User: The target is the HPr family phosphocarrier protein from Pelagibaculum spongiae.

Target sequence: MNSLTSSISVALCNRKGLHTRAAGKLVAVASQYDSSLKVNFNGRSADGHSIINLLTLGAPVNSVLELVACGDDAEPLLKAIHQLIASGFDEQEETS

Starting binder: QFSEEERARTLLEALKEDIDEEDMRELLYHDFLYVSKLFQEEVSDEKIDELVEKLVKKGLEVIEEAVEKYAGDPIKFISYLIEWAKNQ

Folding the sequences together gives this model.
């Protein structure tokens, strides 16, 4: 039985933080994996597979999120989410 | 401080201020699919879109009620919305 729990911390770097479109991209990436994902911010937790739950965090730019995943593909899930967040959610909303 | 009420207010403001209909559809689509998989229901894209459109047409009224009751419980929150839409 491969019960794998992994966690990382990552800072939001896009100007709008964890807003609706960012949460949607996060969930779209997470949906490609079978592991559970919990996102912690400021003492609050959200299910990384629910856009609505993520929006309740209210995490602005520069927020440090703790991402906790459990499952067979938890490590690649966390790496994918880290890359998404580090890229600013693949959005260049200021100027393009 | 007031984490539960702030959670609900934060969600409502996000849904009112920075979301258009396409963003609302995507949000509801993903969360409906998520809950449908948890209950092992086979649901087509077309069916999910149908349920989502009923909520988008209604506006935030039903969503506000669900936020007040279930903001901290995403499964119950989304299940409430799904059941409402199924009964329209």
């Amino acid at each position: 039985m491969n019960s794998l729990t992994s966690s990382i911390s990552v800072a939001l770097c896009n100007r709008k933080g964890l807003h609706t479109r960012a949460a949607g991209k996060l969930v779209a990436v997470a949906s490609q994996y079978d592991s559970s994902l919990k996102v912690n911010f400021n003492g609050r937790s959200a299910d990384g597979h629910s856009i609505i739950n993520l929006l309740t965090l209210g995490a602005p730019v520069n927020s440090v999120l703790e991402l906790v995943a459990c499952g067979d593909d938890a490590e690649p899930l966390l790496k994918a989410i880290h890359q998404l967040i580090a890229s600013g959610f693949d959005e260049q909303e200021e100027t393009s | 401080q007031f984490s539960e009420e702030e959670r609900a207010r934060t969600l409502l403001e996000a849904l009112k201020e920075d979301i258009d209909e396409e963003d609302m559809r995507e949000l509801l689509y993903h969360d409906f699919l998520y809950v449908s998989k948890l209950f092992q229901e086979e649901v087509s894209d077309e069916k999910i879109d149908e349920l989502v459109e009923k909520l988008v047409k209604k506006g935030l009224e039903v969503i506000e009620e669900a936020v007040e009751k279930y903001a901290g419980d995403p499964i119950k929150f989304i299940s409430y919305l799904i059941e409402w839409a199924k009964n329209q």

Reply: All structures and binding effects here are computed estimates, untested by experiment.

User: What does Y34A+P74K do to the binder?

Reply: Y34, in helix 2, hydrogen-bonds to target D47 and rests on H49, while P74, in helix 5, meets target N53. The modelled interface deteriorates sharply, leaving no reliable placement for the binder. Losing the tyrosine's ring and hydroxyl may be responsible, but so may the lysine.

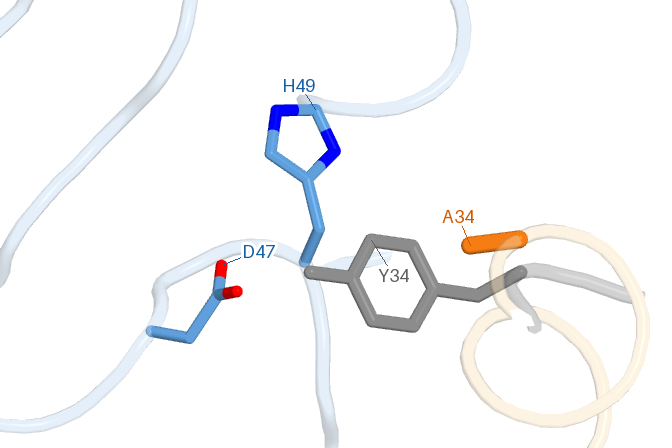
Y34A is overlaid on the parent's pose near target D47 and H49, with the old side chain gray, the new one orange and target residues blue. In every panel, a dashed line is a polar contact in that particular model; some don't hold up in repeat predictions, and the text doesn't count them.

User: What about F2Y+H30S?

Reply: Loop residue F2 has no lasting contact, and H30, in helix 2, lies against target V27 and I51. The pair comes out ahead in the prediction and becomes the parent. Y2 lies along target R44 and hydrogen-bonds to the T56 backbone, S30 only grazes the histidine's partners, and binder I78 gains target I52. The added hydroxyl plausibly helps, though neither swap is isolated.

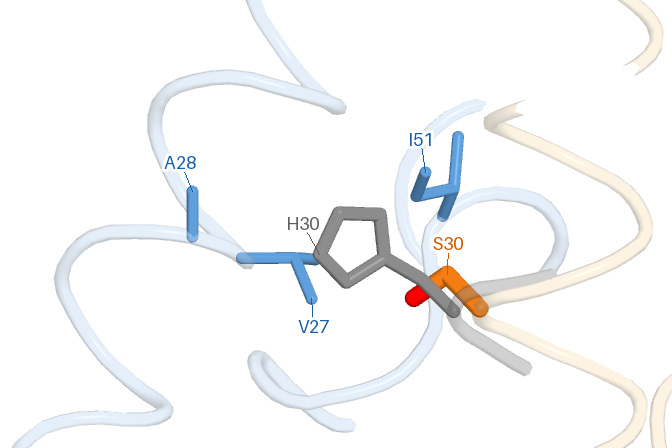
H30S is shown with target V27, A28 and I51.

User: And E17R+A71G?

Reply: Neither E17, in helix 1, nor loop residue A71 engages the target steadily. This step is computed to be favorable and is carried forward. R17 finds no partner and G71 just brushes target T56, so contacts do not explain the gain.

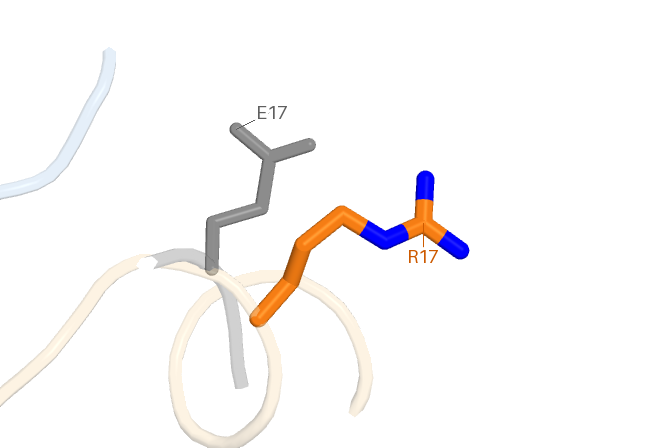
E17R is shown with no target residue close enough to draw.

User: How does Y70E+E83K fare?

Reply: Y70, in helix 4, and E83, in helix 5, have no regular target partners. The prediction is essentially unchanged, and the parent stays. Neither replacement engages the target, which probably explains the tolerance.

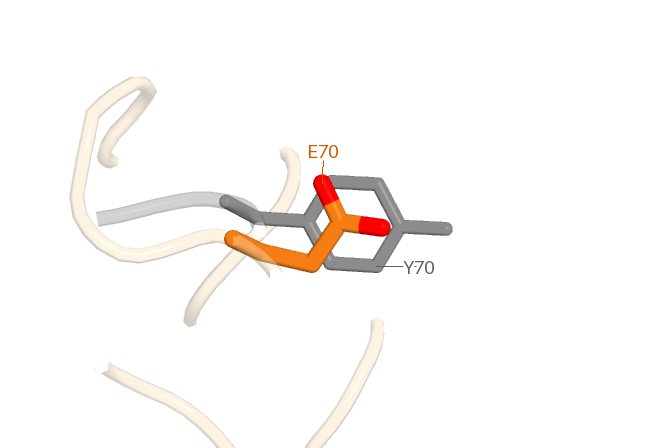
Y70E appears with no target residue in range.

User: What happens with L11K+I19L+L27I+D31N?

Reply: L11, in helix 1, covers target I52, L55 and T56, and loop residue I19 touches T20. In helix 2, L27 meets target I51 and I52, while D31 hydrogen-bonds to S50 and the I51 and I52 backbone. The variant falls far behind in the prediction, without a dependable pose. Charge on a hydrophobic patch and loss of the carboxylate are both plausible causes.

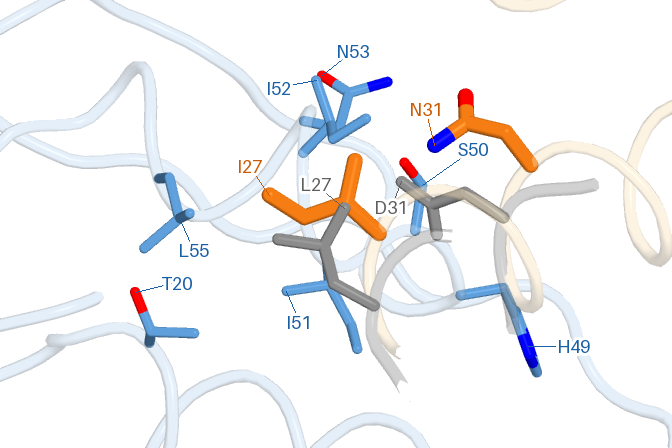
D31N and L27I are overlaid on the parent's pose near target T20, S50, I51 and I52.

User: And D23V+D31H+Y34L+I78V?

Reply: D23, in helix 2, forms a salt bridge with target R21. D31 grips the target's S50 to I52 stretch, Y34 bonds to D47, and I78, in helix 5, touches I52. The calculation strongly disfavors this set and cannot settle the binder's position. Three polar anchors change together, so none can be singled out.

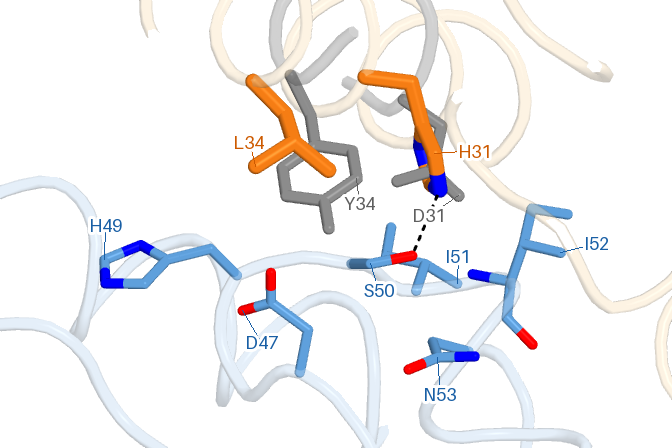
D31H and Y34L are shown with target D47, H49, S50, I51 and I52.

User: What about L27M+D31N?

Reply: Both L27 and D31 sit against target I51 and I52, with D31 supplying hydrogen bonds. The variant is predicted to bind far more weakly, and its docking is uncertain. Aspartate's charged oxygens probably suit the backbone NH groups at this target helix's start better than a neutral amide does, though methionine may contribute to the loss.

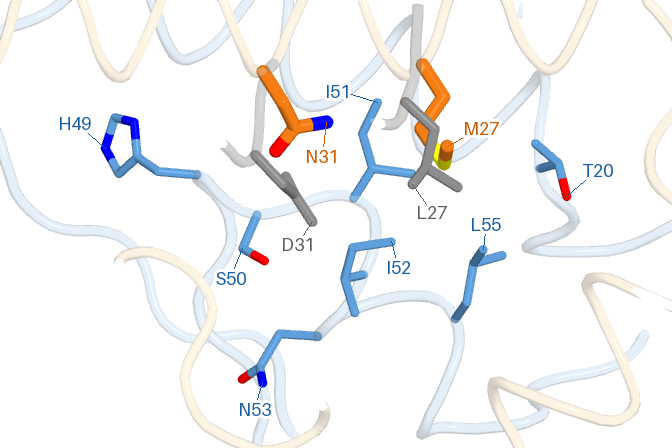
D31N and L27M are shown near target S50, I51, I52 and L55.

User: How about Q40G+K86E?

Reply: Loop residue Q40 and K86, in helix 5, lack steady target contacts. The calculation is about even, so the parent is kept. The replacements also go unpartnered, suggesting these positions matter little to recognition.

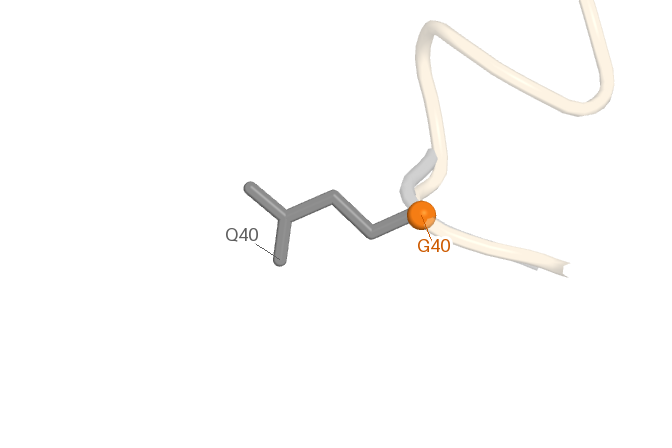
Q40G is shown without any nearby target residue.

User: What does E6W+G71F do?

Reply: E6, in helix 1, makes a salt bridge with target R44, and G71 skims T56. The modelled interface deteriorates. W6 leans on R44, while F71 finds no stable contact. A ring may be a poor substitute for the charge pair, although the bulk at 71 could also cost something.

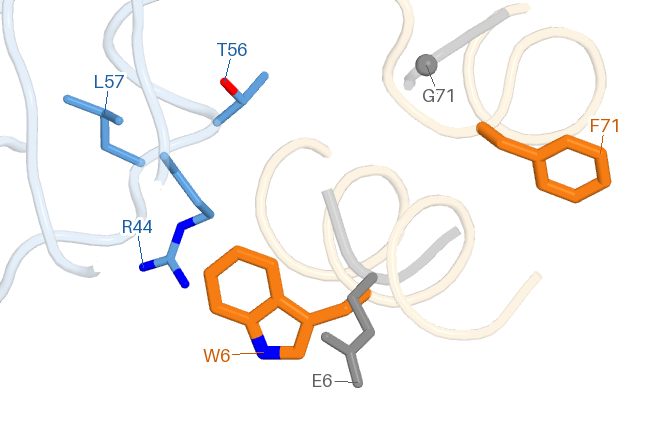
E6W and G71F are shown with target R44, T56 and L57.

User: And I19F+G71A?

Reply: I19 rests on target T20, and G71 lightly touches T56. This pair comes out behind in the prediction. Both contacts fade, and binder D20 loses its salt bridge to target R21. The aromatic ring may disturb the loop that positions D20.

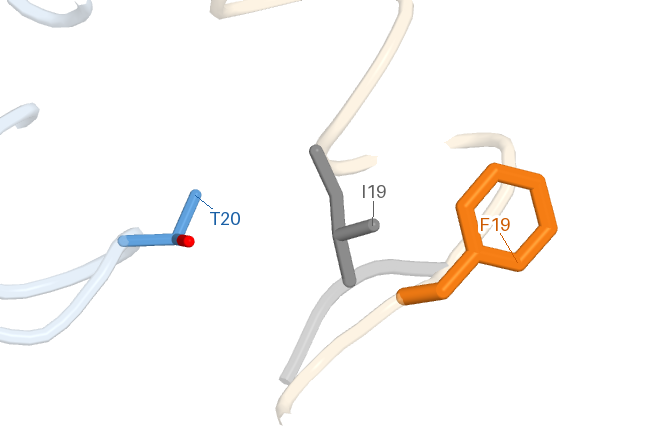
I19F is shown beside target T20.

User: What about D31E+K58E?

Reply: D31 bonds to target S50 and the I51 and I52 backbone, whereas K58, in helix 3, has no steady partner. The step is computed to be unfavorable. E31 keeps those bonds and E58 adds none, but binder I78 loses target I52. The longer acid may displace neighboring packing, though the charge reversal at 58 is not excluded.

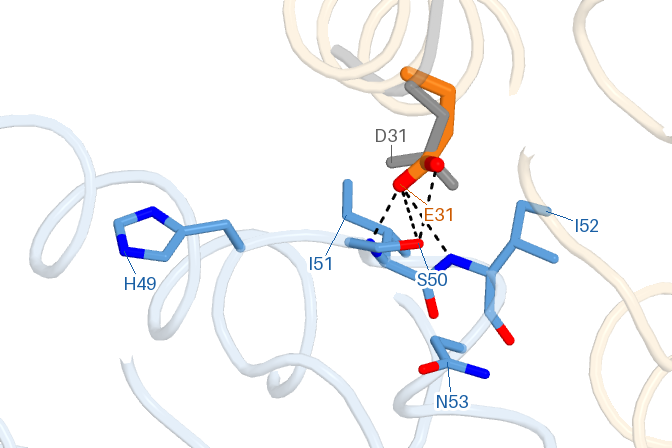
D31E is shown with target H49, S50, I51, I52 and N53.

User: How does R7Y+T10I fare?

Reply: R7 and T10, in helix 1, both touch target T56. The variant comes out level with the parent, which stays. Both replacements keep T56, Y7 adds target R44, binder Q1 reaches target G43, and binder G72 makes a backbone hydrogen bond with R44. Extra contacts at this edge seem to bring little.

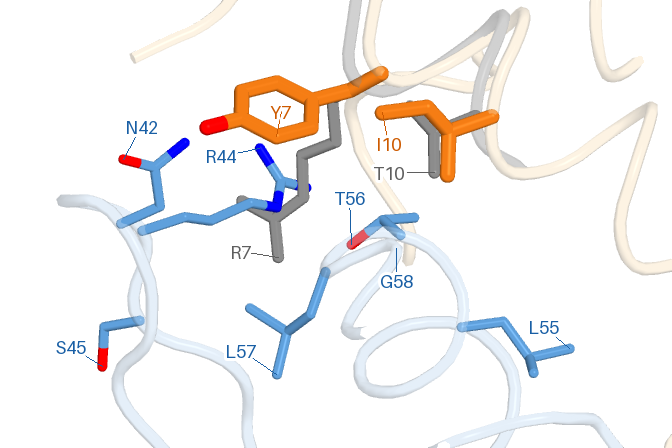
T10I and R7Y are shown near target R44, L55 and T56.

User: And R7E+F77I?

Reply: R7 meets target T56, and F77, in helix 5, meets I52. Predicted binding hardly changes, and neither swap is kept. E7 and I77 retain those partners, and binder P74 gains target I52. Position 7 apparently needs no particular charge.

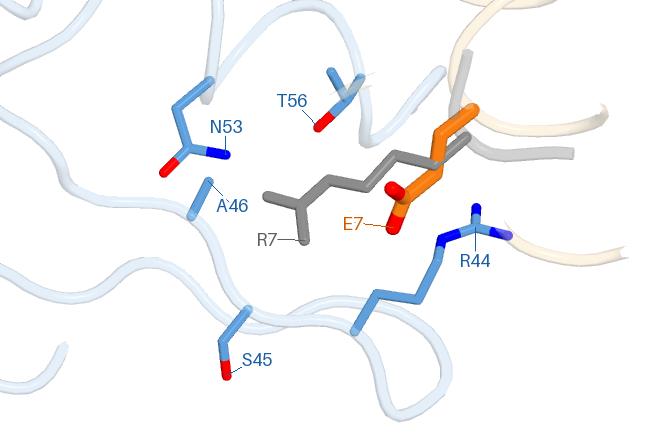
R7E is shown near target R44, N53 and T56.

User: What happens with E6Y+L27F?

Reply: E6 pairs with target R44, and L27 nestles against I51 and I52. The calculation disfavors the combination. Y6 touches and hydrogen-bonds to R44, and F27 keeps both isoleucines. As with W6, the lost salt bridge may matter, or phenylalanine may fit less well than leucine.

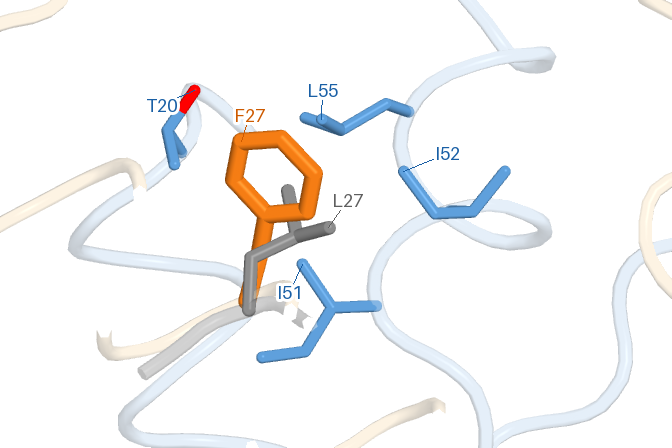
L27F is shown with target T20, I51, I52 and L55.

User: What about D18G+I19L+G71A+F77I?

Reply: Loop residue D18 grazes target H19 and T20, I19 touches T20, G71 skims T56, and F77 meets I52. The modelled interface improves, making this the parent. None of the replacements holds a steady target contact, so contacts leave the gain unexplained. Glycine might relax the loop, but no swap is isolated.

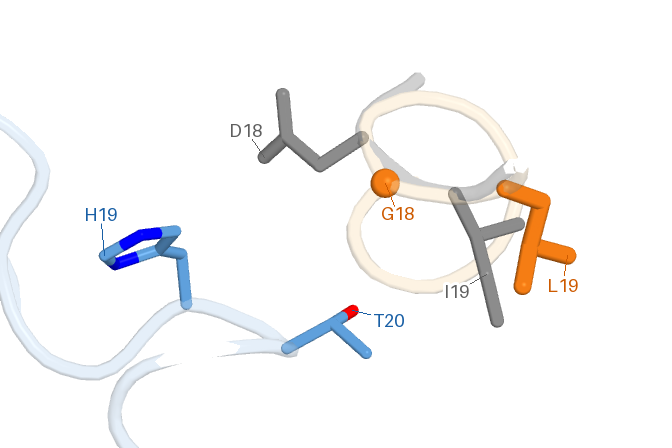
D18G and I19L are shown with target H19 and T20.

User: And R7H+A14M?

Reply: R7 touches target T56, while A14, in helix 1, sits against L55 and makes a backbone hydrogen bond with T20. Binding is predicted to be much weaker, with no trustworthy pose. Since position 7 tolerated tyrosine and glutamate, methionine crowding the alanine's space is the likelier cause.

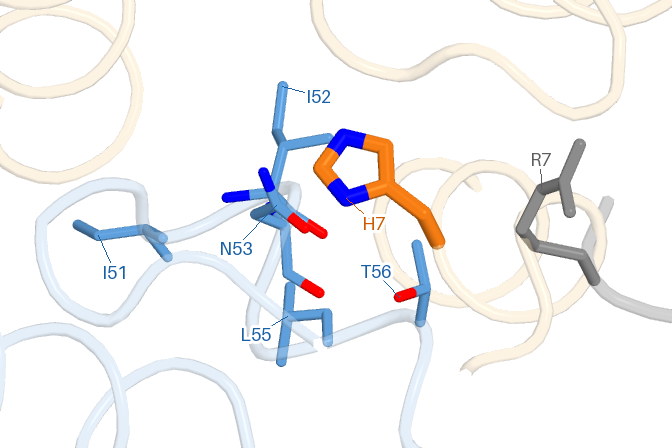
R7H is overlaid on the parent's pose near target I52, L55 and T56.

User: Which design is best overall, and what does this target want?

Reply: The best carries F2Y+E17R+D18G+I19L+H30S+F77I, with position 71 back to alanine. It comes out far ahead of the start in the prediction, with a confidently modelled interface.

Final binder: QYSEEERARTLLEALKRGLDEEDMRELLYSDFLYVSKLFQEEVSDEKIDELVEKLVKKGLEVIEEAVEKYAGDPIKIISYLIEWAKNQ

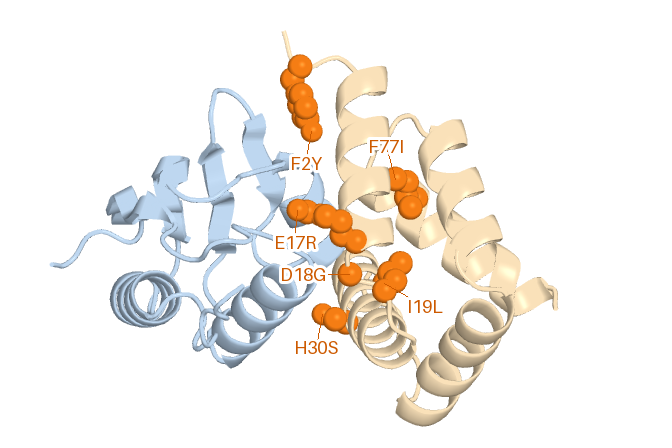
The final complex shows the target in pale blue and the binder in pale orange, with side chains that differ from the start as orange spheres.

The predictions favor hydrophobic cover for target I51, I52 and L55, supplied by binder L11, L27, P74, I78 and a small A14. Beside that patch they favor a short acid, D31, bonded to target S50 and the following backbone, and Y34 reaching target D47 and H49. Around the rim, they favor acidic D20 and D23 facing target R21, Y2 meeting R44 and the T56 backbone, and probably an acid at binder position 6.

Variants that replace D31 or Y34, put charge at 11, enlarge A14, or place aromatics at 6, 19 or 27 all fall behind in the calculation. Those swaps always came with others, so each warning is an inference.